# Substitutions in a minibinder against an AhpD core domain protein

The binder covers a largely helical surface of an alkylhydroperoxidase AhpD core domain-containing protein from Pseudomonadota. Methionines and aromatic side chains lie among charged residues here, and the target's C-terminal stretch runs along one side. The 73-residue binder meets this surface mainly with two strands, the loop between them and a helix.

Target: MQARYDFPKTAPAVYKAMCALEGAVMQHPDLDKKLIHLIKIRASQINGCTFCVNMHLQEARADGLNEQQLDLLCVWREAQVFSARERAVIAWAEAITLVSQTGAPDEDYNAMREFFTEAQIAGYTLALVAINGWNRLVLTARTVHPVTAPQATPETASVATA

Starting binder: MTDEELKKVLREEPGLLYEEFSDIIKKYEPDLSDKEVEKIIRKAVKDGVLMVTFVPDPESGQYGVLIMLFKGN

Backbone model:
Amino acid sequence: MQARYDFPKTAPAVYKAMCALEGAVMQHPDLDKKLIHLIKIRASQINGCTFCVNMHLQEARADGLNEQQLDLLCVWREAQVFSARERAVIAWAEAITLVSQTGAPDEDYNAMREFFTEAQIAGYTLALVAINGWNRLVLTARTVHPVTAPQATPETASVATA
Amino acid sequence: MTDEELKKVLREEPGLLYEEFSDIIKKYEPDLSDKEVEKIIRKAVKDGVLMVTFVPDPESGQYGVLIMLFKGN
């Protein structure tokens, strides 16, 4: 597969806007970074965004997420390694990613309300908007994932593993 | 740069790419090497002053790094 174009260089204003949205999501005071990793990976799996699945798995591993959880996320419904709180968020990630089919149904929303405030659910929903936006922009550009493990420059990689 | 100086840079922006933030640090302290800038940023992340996330950047052959204030700062 060959990329159609380099999306950050071809559309720098679009790229900058997406980075600003990402910053706002990640700075939300009440969002759990582990759950954000699970959201990003699950949405990317559903959307078939290979670049984003690869990138977010690397990020989650660097943050020390449980390897069995990462391996089994694609089959999370039967996996015995996710808490009820984690399962609520993963189900919400599916519901929002597939929103044209699901309509963000009451069952999934009510499961979220057992663990999260309305403000937190709005925050996780914005995180889902952001990752779905990234997935679409990357897929449209046909951005090619690295064949080997991602190799940021030593400076970039070391700040990510802090 | 002190933690408060780092925070001031990022209060006006939701996030800056690593290279943008590195350039700002070097404007404050022009004699710093790339490795010294990395140490400053890495320490600030470990201390809960900053946080980072990956963003797509295929030209680097890797991922972009977005630098942000740690939530609550």

Every structure and binding effect below is a computed estimate, plausible perhaps, but not measured. Substitutions are always in the binder, and each mutant is built on the running best and compared with it.

## Leu17Phe + Glu19Leu

Binder Leu17, in a loop, grazes target Tyr15 and Cys19, while Glu19 in helix 2 just reaches target Thr156. The mutant ranks worse and has no reliable predicted pose. Such faint original contacts do not explain the result, though either substitution might disturb the binder's own packing.

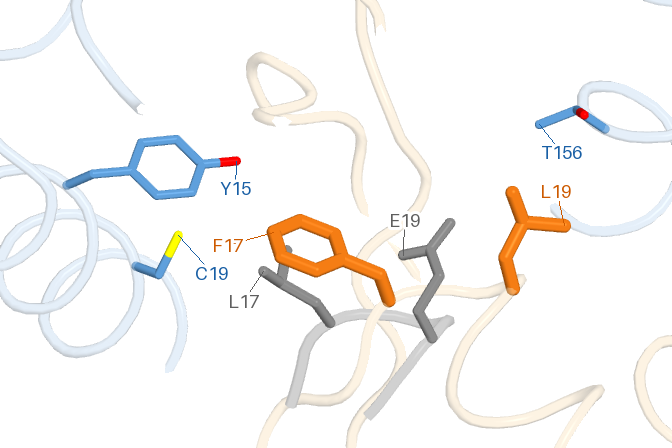
Leu17Phe + Glu19Leu with target Tyr15, Cys19 and Thr156; in close-ups, old side chains are gray, new ones orange and target residues blue. Only one of the repeated predictions is pictured each time, with dashes for its possible hydrogen bonds; some don't hold up in repeat predictions, and the text doesn't count them.

## Leu16Phe + Val55Ala

The binder's loop residue Leu16 brushes target Lys16, and Val55 in strand 1 rests against target Cys19 and Trp134. Predicted affinity decreases, and the binder cannot be placed with confidence. Alanine may be too short to cover the tryptophan, but the added phenylalanine could also be responsible.

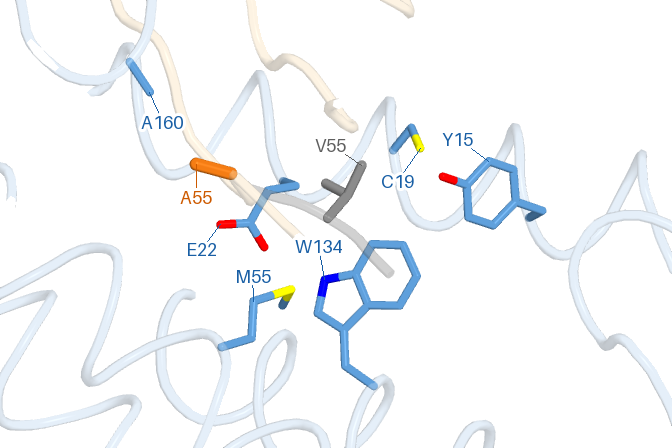
Val55Ala with target Cys19 and Trp134, the mutant laid onto the earlier design's pose.

## Pro14Asp

Binder Pro14 lies in a loop against target Ala20 and Gly23. The ranking hardly moves. Aspartate keeps only the Ala20 contact, and binder Lys71 loses its contacts with target Pro29 and Leu31, which suggests that these peripheral interactions contribute little.

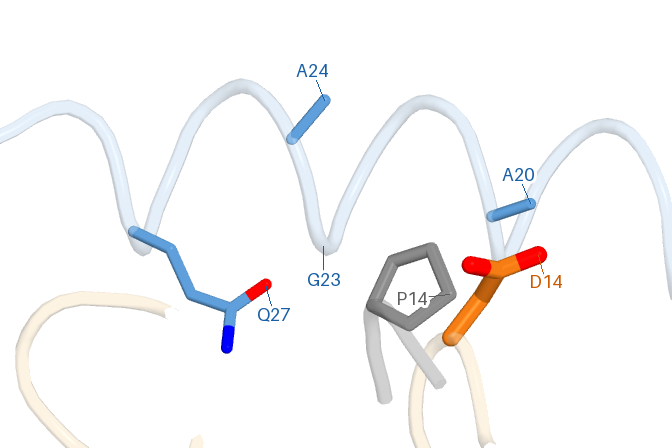
Pro14Asp with target Ala20, Gly23, Ala24 and Gln27.

## Pro14His + Gln62Trp

The same proline changes along with binder Gln62, a loop residue that contacts target Gln151 and hydrogen-bonds to the backbone of target Ala152. Predicted affinity is essentially unchanged. His14 touches target Ala20, and Trp62 lies against target Gln58, Pro146, Pro154 and Ala157. The new packing may simply offset the lost hydrogen bond.

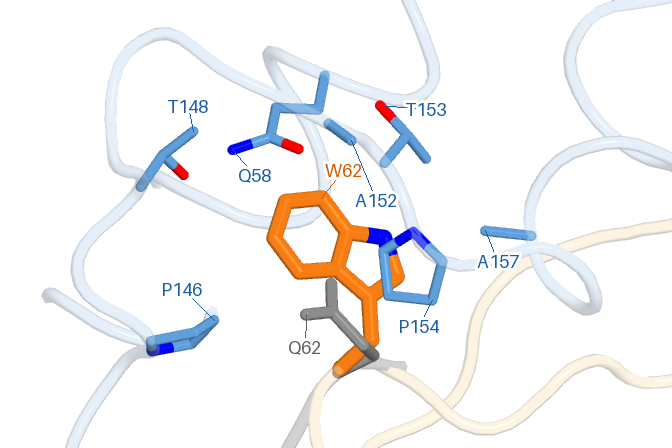
Gln62Trp with target Gln58, Pro146, Ala152, Pro154 and Ala157.

## Thr53Ser + Tyr63Ile

Binder Thr53, in strand 1, touches target Met26 and hydrogen-bonds to target Lys40 and Glu59. Tyr63, in strand 2, contacts target Phe51, Met55 and Pro150 and hydrogen-bonds to target Asn54. The pair is predicted to stabilize the complex, and this mutant becomes the running best.

Ser53 keeps target Met26 and Lys40 but trades Glu59 for Glu22 as a hydrogen-bond partner. Ile63 retains only target Met55, and binder Glu20 loses its salt bridge to target Lys16. Smaller side chains may let the strands settle more comfortably, although neither substitution can be credited alone.

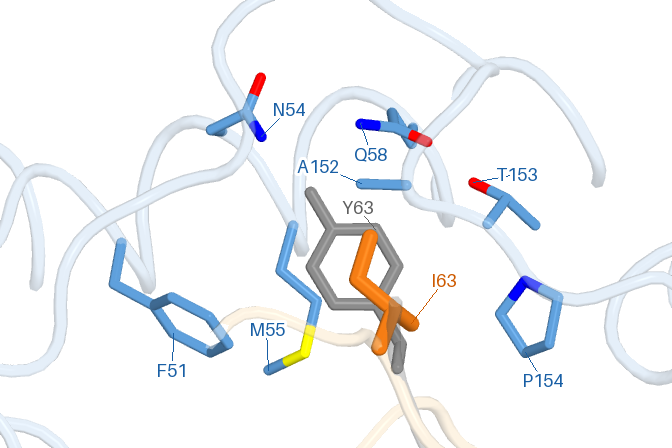
Tyr63Ile with target Phe51, Asn54 and Met55.

## Ser60Asp

Binder Ser60, in the loop between the strands, touches target Asp6 and makes a backbone hydrogen bond with it. This mutant ranks about level with the running best. Asp60 puts a negative charge near that target aspartate, a repulsion that water may soften at an exposed loop.

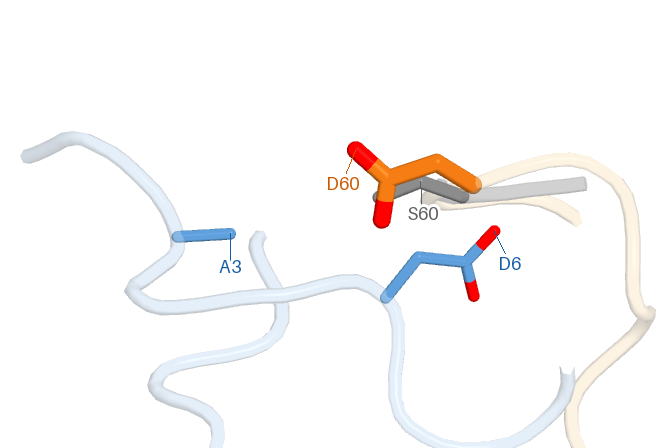
Ser60Asp with target Ala3 and Asp6.

## Ser53Asn + Pro58Phe

Binder Ser53 hydrogen-bonds to target Glu22 and Lys40 and touches Met26, while the loop residue Pro58 leans on target Tyr15. Predicted affinity decreases sharply, and no dependable pose emerges. Asparagine may be too long for the serine's polar niche, or the loop may need proline's restricted backbone.

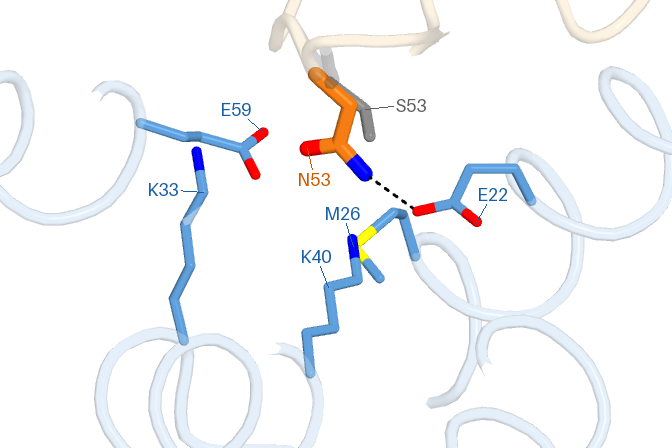
Ser53Asn with target Glu22, Met26, Lys40 and Glu59.

## Gly15Asn

Binder Gly15 sits in a loop and has no lasting contact with the target. The mutant ranks better and takes over as the running best. Asn15 only skims target Cys19, Ala20, Gly23 and Gln27, while binder Gln62 gains a contact with target Pro146. The gain belongs to this one substitution, but the contacts hardly account for it. Replacing a flexible glycine may steady the loop.

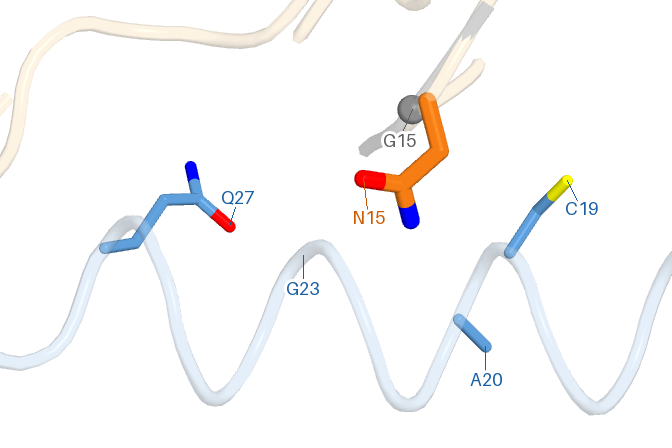
Gly15Asn with target Cys19, Ala20, Gly23 and Gln27.

## Val52Ala + Leu66Tyr

Binder Val52 in strand 1 meets target Ala160, and Leu66 in strand 2 lies on target Cys19 and Glu22. Together the substitutions are predicted to destabilize the complex severely, leaving its arrangement uncertain. Alanine removes nonpolar surface and a good strand former, while tyrosine may be too bulky against the target helix. Either could be the cause.

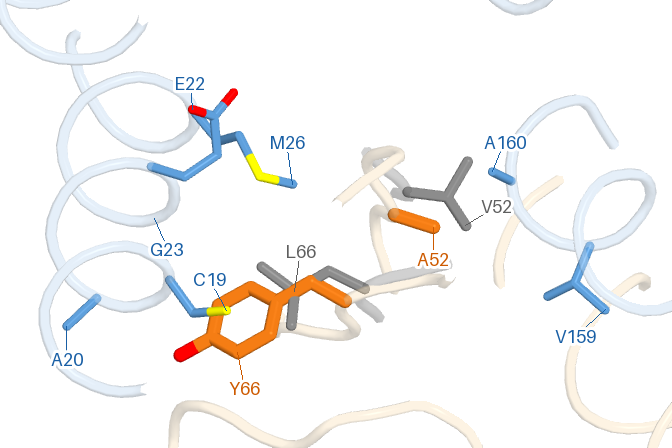
Val52Ala + Leu66Tyr with target Cys19, Glu22 and Ala160.

## Met51Leu + Phe54Leu

Both binder residues belong to strand 1. Met51 touches target Met26, and Phe54 spreads across target Met55, Gln58, Glu59, Ala157 and Ala160, with a backbone hydrogen bond to Glu59. The mutant ranks worse.

Leu51 still reaches target Met26. Leu54 keeps target Met55 and Glu59, including the hydrogen bond, but loses the rest, and binder Ile41 leaves target Val159. The missing ring is the likelier cause, since it spanned a target helix and the C-terminal stretch.

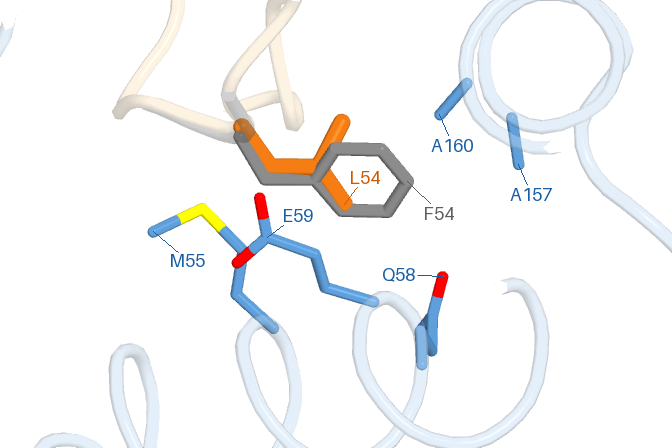
Phe54Leu with target Met55, Gln58, Glu59, Ala157 and Ala160.

## Leu17Phe + Glu38Lys

Binder Leu17 lightly touches target Tyr15. Glu38, in helix 3, hydrogen-bonds to target Ser158 but sits near the like charge of target Glu155. Predicted affinity decreases.

Phe17 now presses on target Tyr15 and Cys19, and Lys38 contacts and hydrogen-bonds to both target Ser158 and Glu155, the latter through its backbone. These look favorable, but binder Pro58 loses target Pro8 and binder Leu66 loses target Glu22. Phe17 may push its neighbors out of place. It has now appeared in two worse mutants, though never alone.

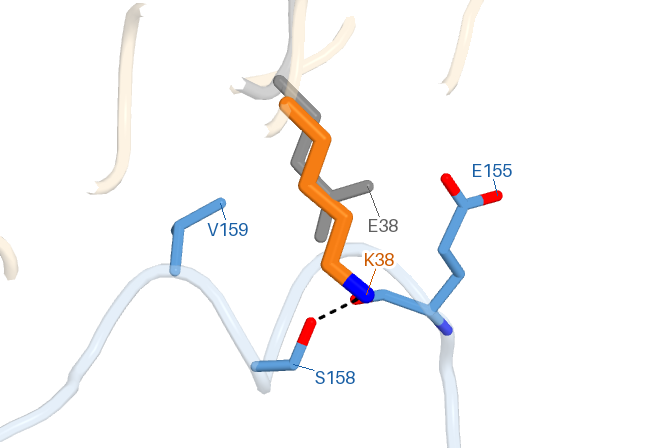
Glu38Lys with target Glu155, Ser158 and Val159.

## Glu38Leu + Ser60Pro

Binder Glu38 again starts beside target Glu155, bonded to Ser158, while Ser60 by now has no consistent target partner. Predicted affinity increases, making this mutant the running best.

Leu38 gives up the hydrogen bond and rests against target Glu155 without repelling it, and Pro60 touches target Asp6. Charge relief and a stiffer loop are both plausible contributors. Lysine also removed the repulsion, yet that mutant ranked worse, so relief alone does not guarantee a gain.

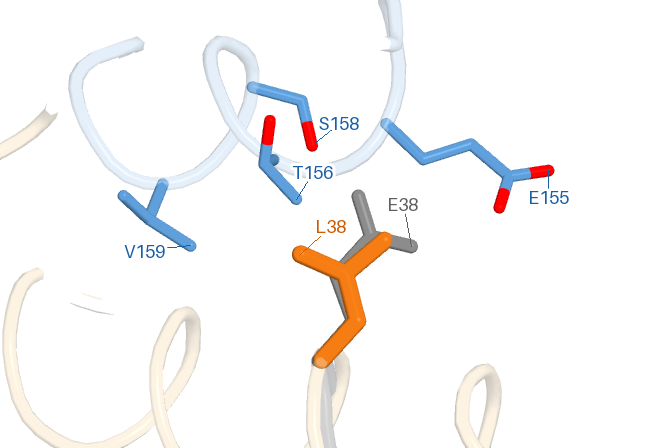
Glu38Leu with target Glu155, Ser158 and Val159.

## Val52Leu + Val55Ile

In the binder's first strand, Val52 contacts target Val159 and Ala160, and Val55 contacts target Trp134. These conservative changes are predicted to destabilize the complex. Ile55 keeps the tryptophan and adds target Glu22, but Leu52 loses the C-terminal contacts and only grazes target Met26 and Glu59. Mutants with smaller and with larger residues at these positions have ranked worse, suggesting a close fit, though each carried a second substitution.

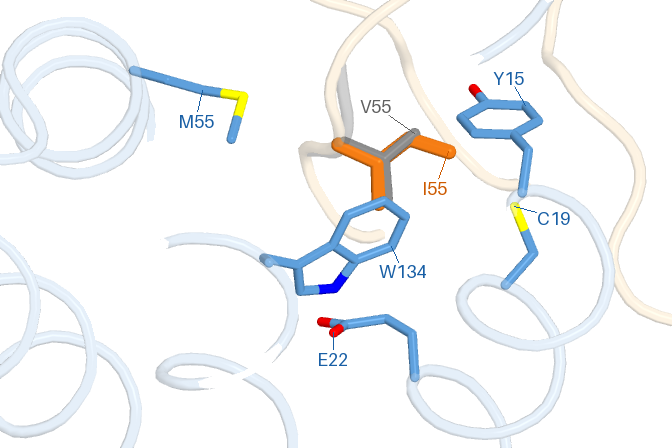
Val55Ile with target Glu22 and Trp134.

## Asp57Ser

Binder Asp57, in the loop between the strands, makes glancing contact with target Asp6, Pro8 and Tyr15. Predicted affinity stays about the same. Serine touches those residues just as lightly, so the charge here probably matters little.

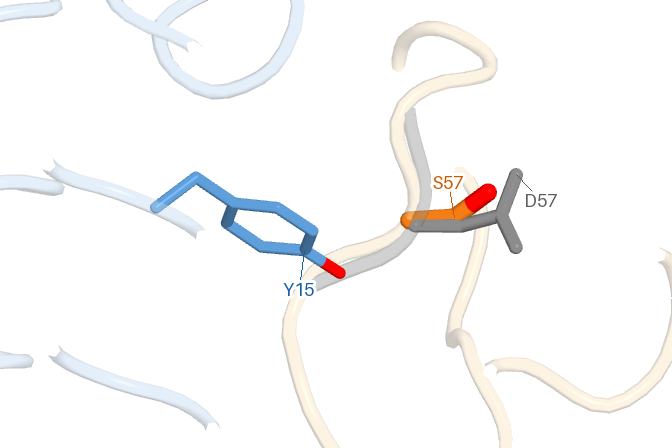
Asp57Ser with target Tyr15.

## Asp3His + Val65Ile

Binder Asp3 in helix 1 has no regular target contact, and Val65 in strand 2 brushes target Thr156, Ala157 and Val159. There is no appreciable change in rank. Neither new side chain holds a contact with the target, consistent with both positions contributing little to the interface.

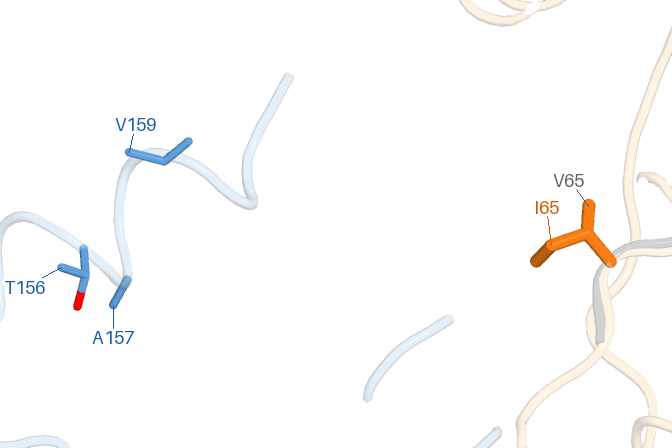
Val65Ile with target Thr156, Ala157 and Val159.

## Pro56Trp + Pro58Lys

Binder Pro56, at the end of strand 1, nestles against target Phe51 and Trp134 and makes a backbone hydrogen bond to target Tyr15. Pro58 rests on target Pro8 and Tyr15. The mutant ranks far worse.

Trp56 keeps the hydrogen bond and target Phe51 and reaches target Pro8, Val138 and Thr143, but both it and binder Val55 lose target Trp134. Lys58 only skims target Asp6 and Pro8, and binder Glu59 loses its salt bridge to target Lys9. The prolines probably shape a turn that fits this aromatic patch, and extra bulk does not make up for that fit.

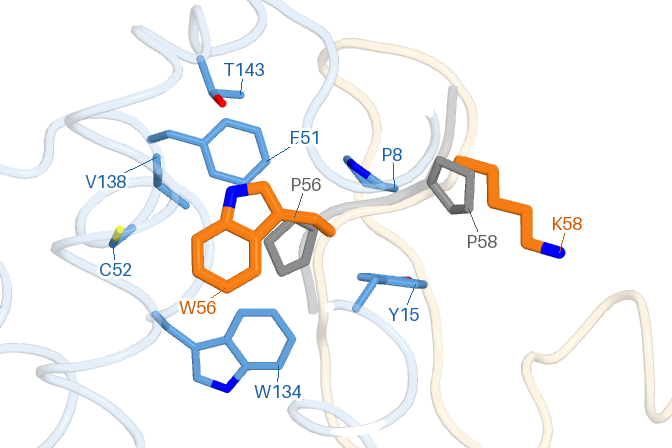
Pro56Trp + Pro58Lys with target Pro8, Tyr15, Phe51, Trp134, Val138 and Thr143.

## The final design and what the target wants

The best design overall carries Gly15Asn + Glu38Leu + Thr53Ser + Ser60Pro + Tyr63Ile. It ranks far better than the start, with a confidently predicted interface.

Final binder: MTDEELKKVLREEPNLLYEEFSDIIKKYEPDLSDKEVLKIIRKAVKDGVLMVSFVPDPEPGQIGVLIMLFKGN

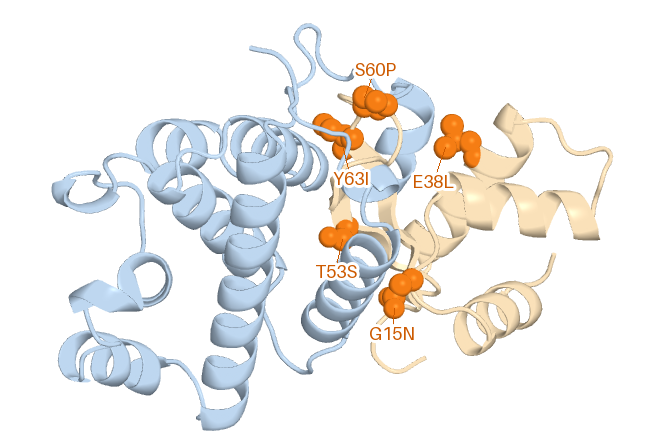
The whole final complex, with the target pale blue, the binder pale orange and the side chains that differ from the start as orange spheres.

The predictions favor an interface carried by binder strand 1 and the following loop. That means compact valines at 52 and 55, against target Val159 and Ala160 and against Trp134 respectively. Position 53 suits a small hydroxyl between target Glu22 and Lys40, and 54 an aromatic ring across target Met55, Gln58 and Ala160. Prolines at 56 and 58 fit the patch formed by target Tyr15, Phe51 and Trp134.

Around this core, the favored binder has medium-sized aliphatic residues at 63 and 66, leucine at 38 beside target Glu155, proline at 60 and asparagine at 15. Only the last of these preferences comes from a single substitution. Binder positions 3, 14, 57, 62 and 65 tolerate the changes tried, without a predicted benefit.

The predictions argue against resizing the binder's valines at 52 and 55, shrinking Phe54, replacing Pro56 or Pro58, and adding bulk at 17, 53 or 66, although each warning rests on paired substitutions. On this surface, they favor a close fit over added contacts.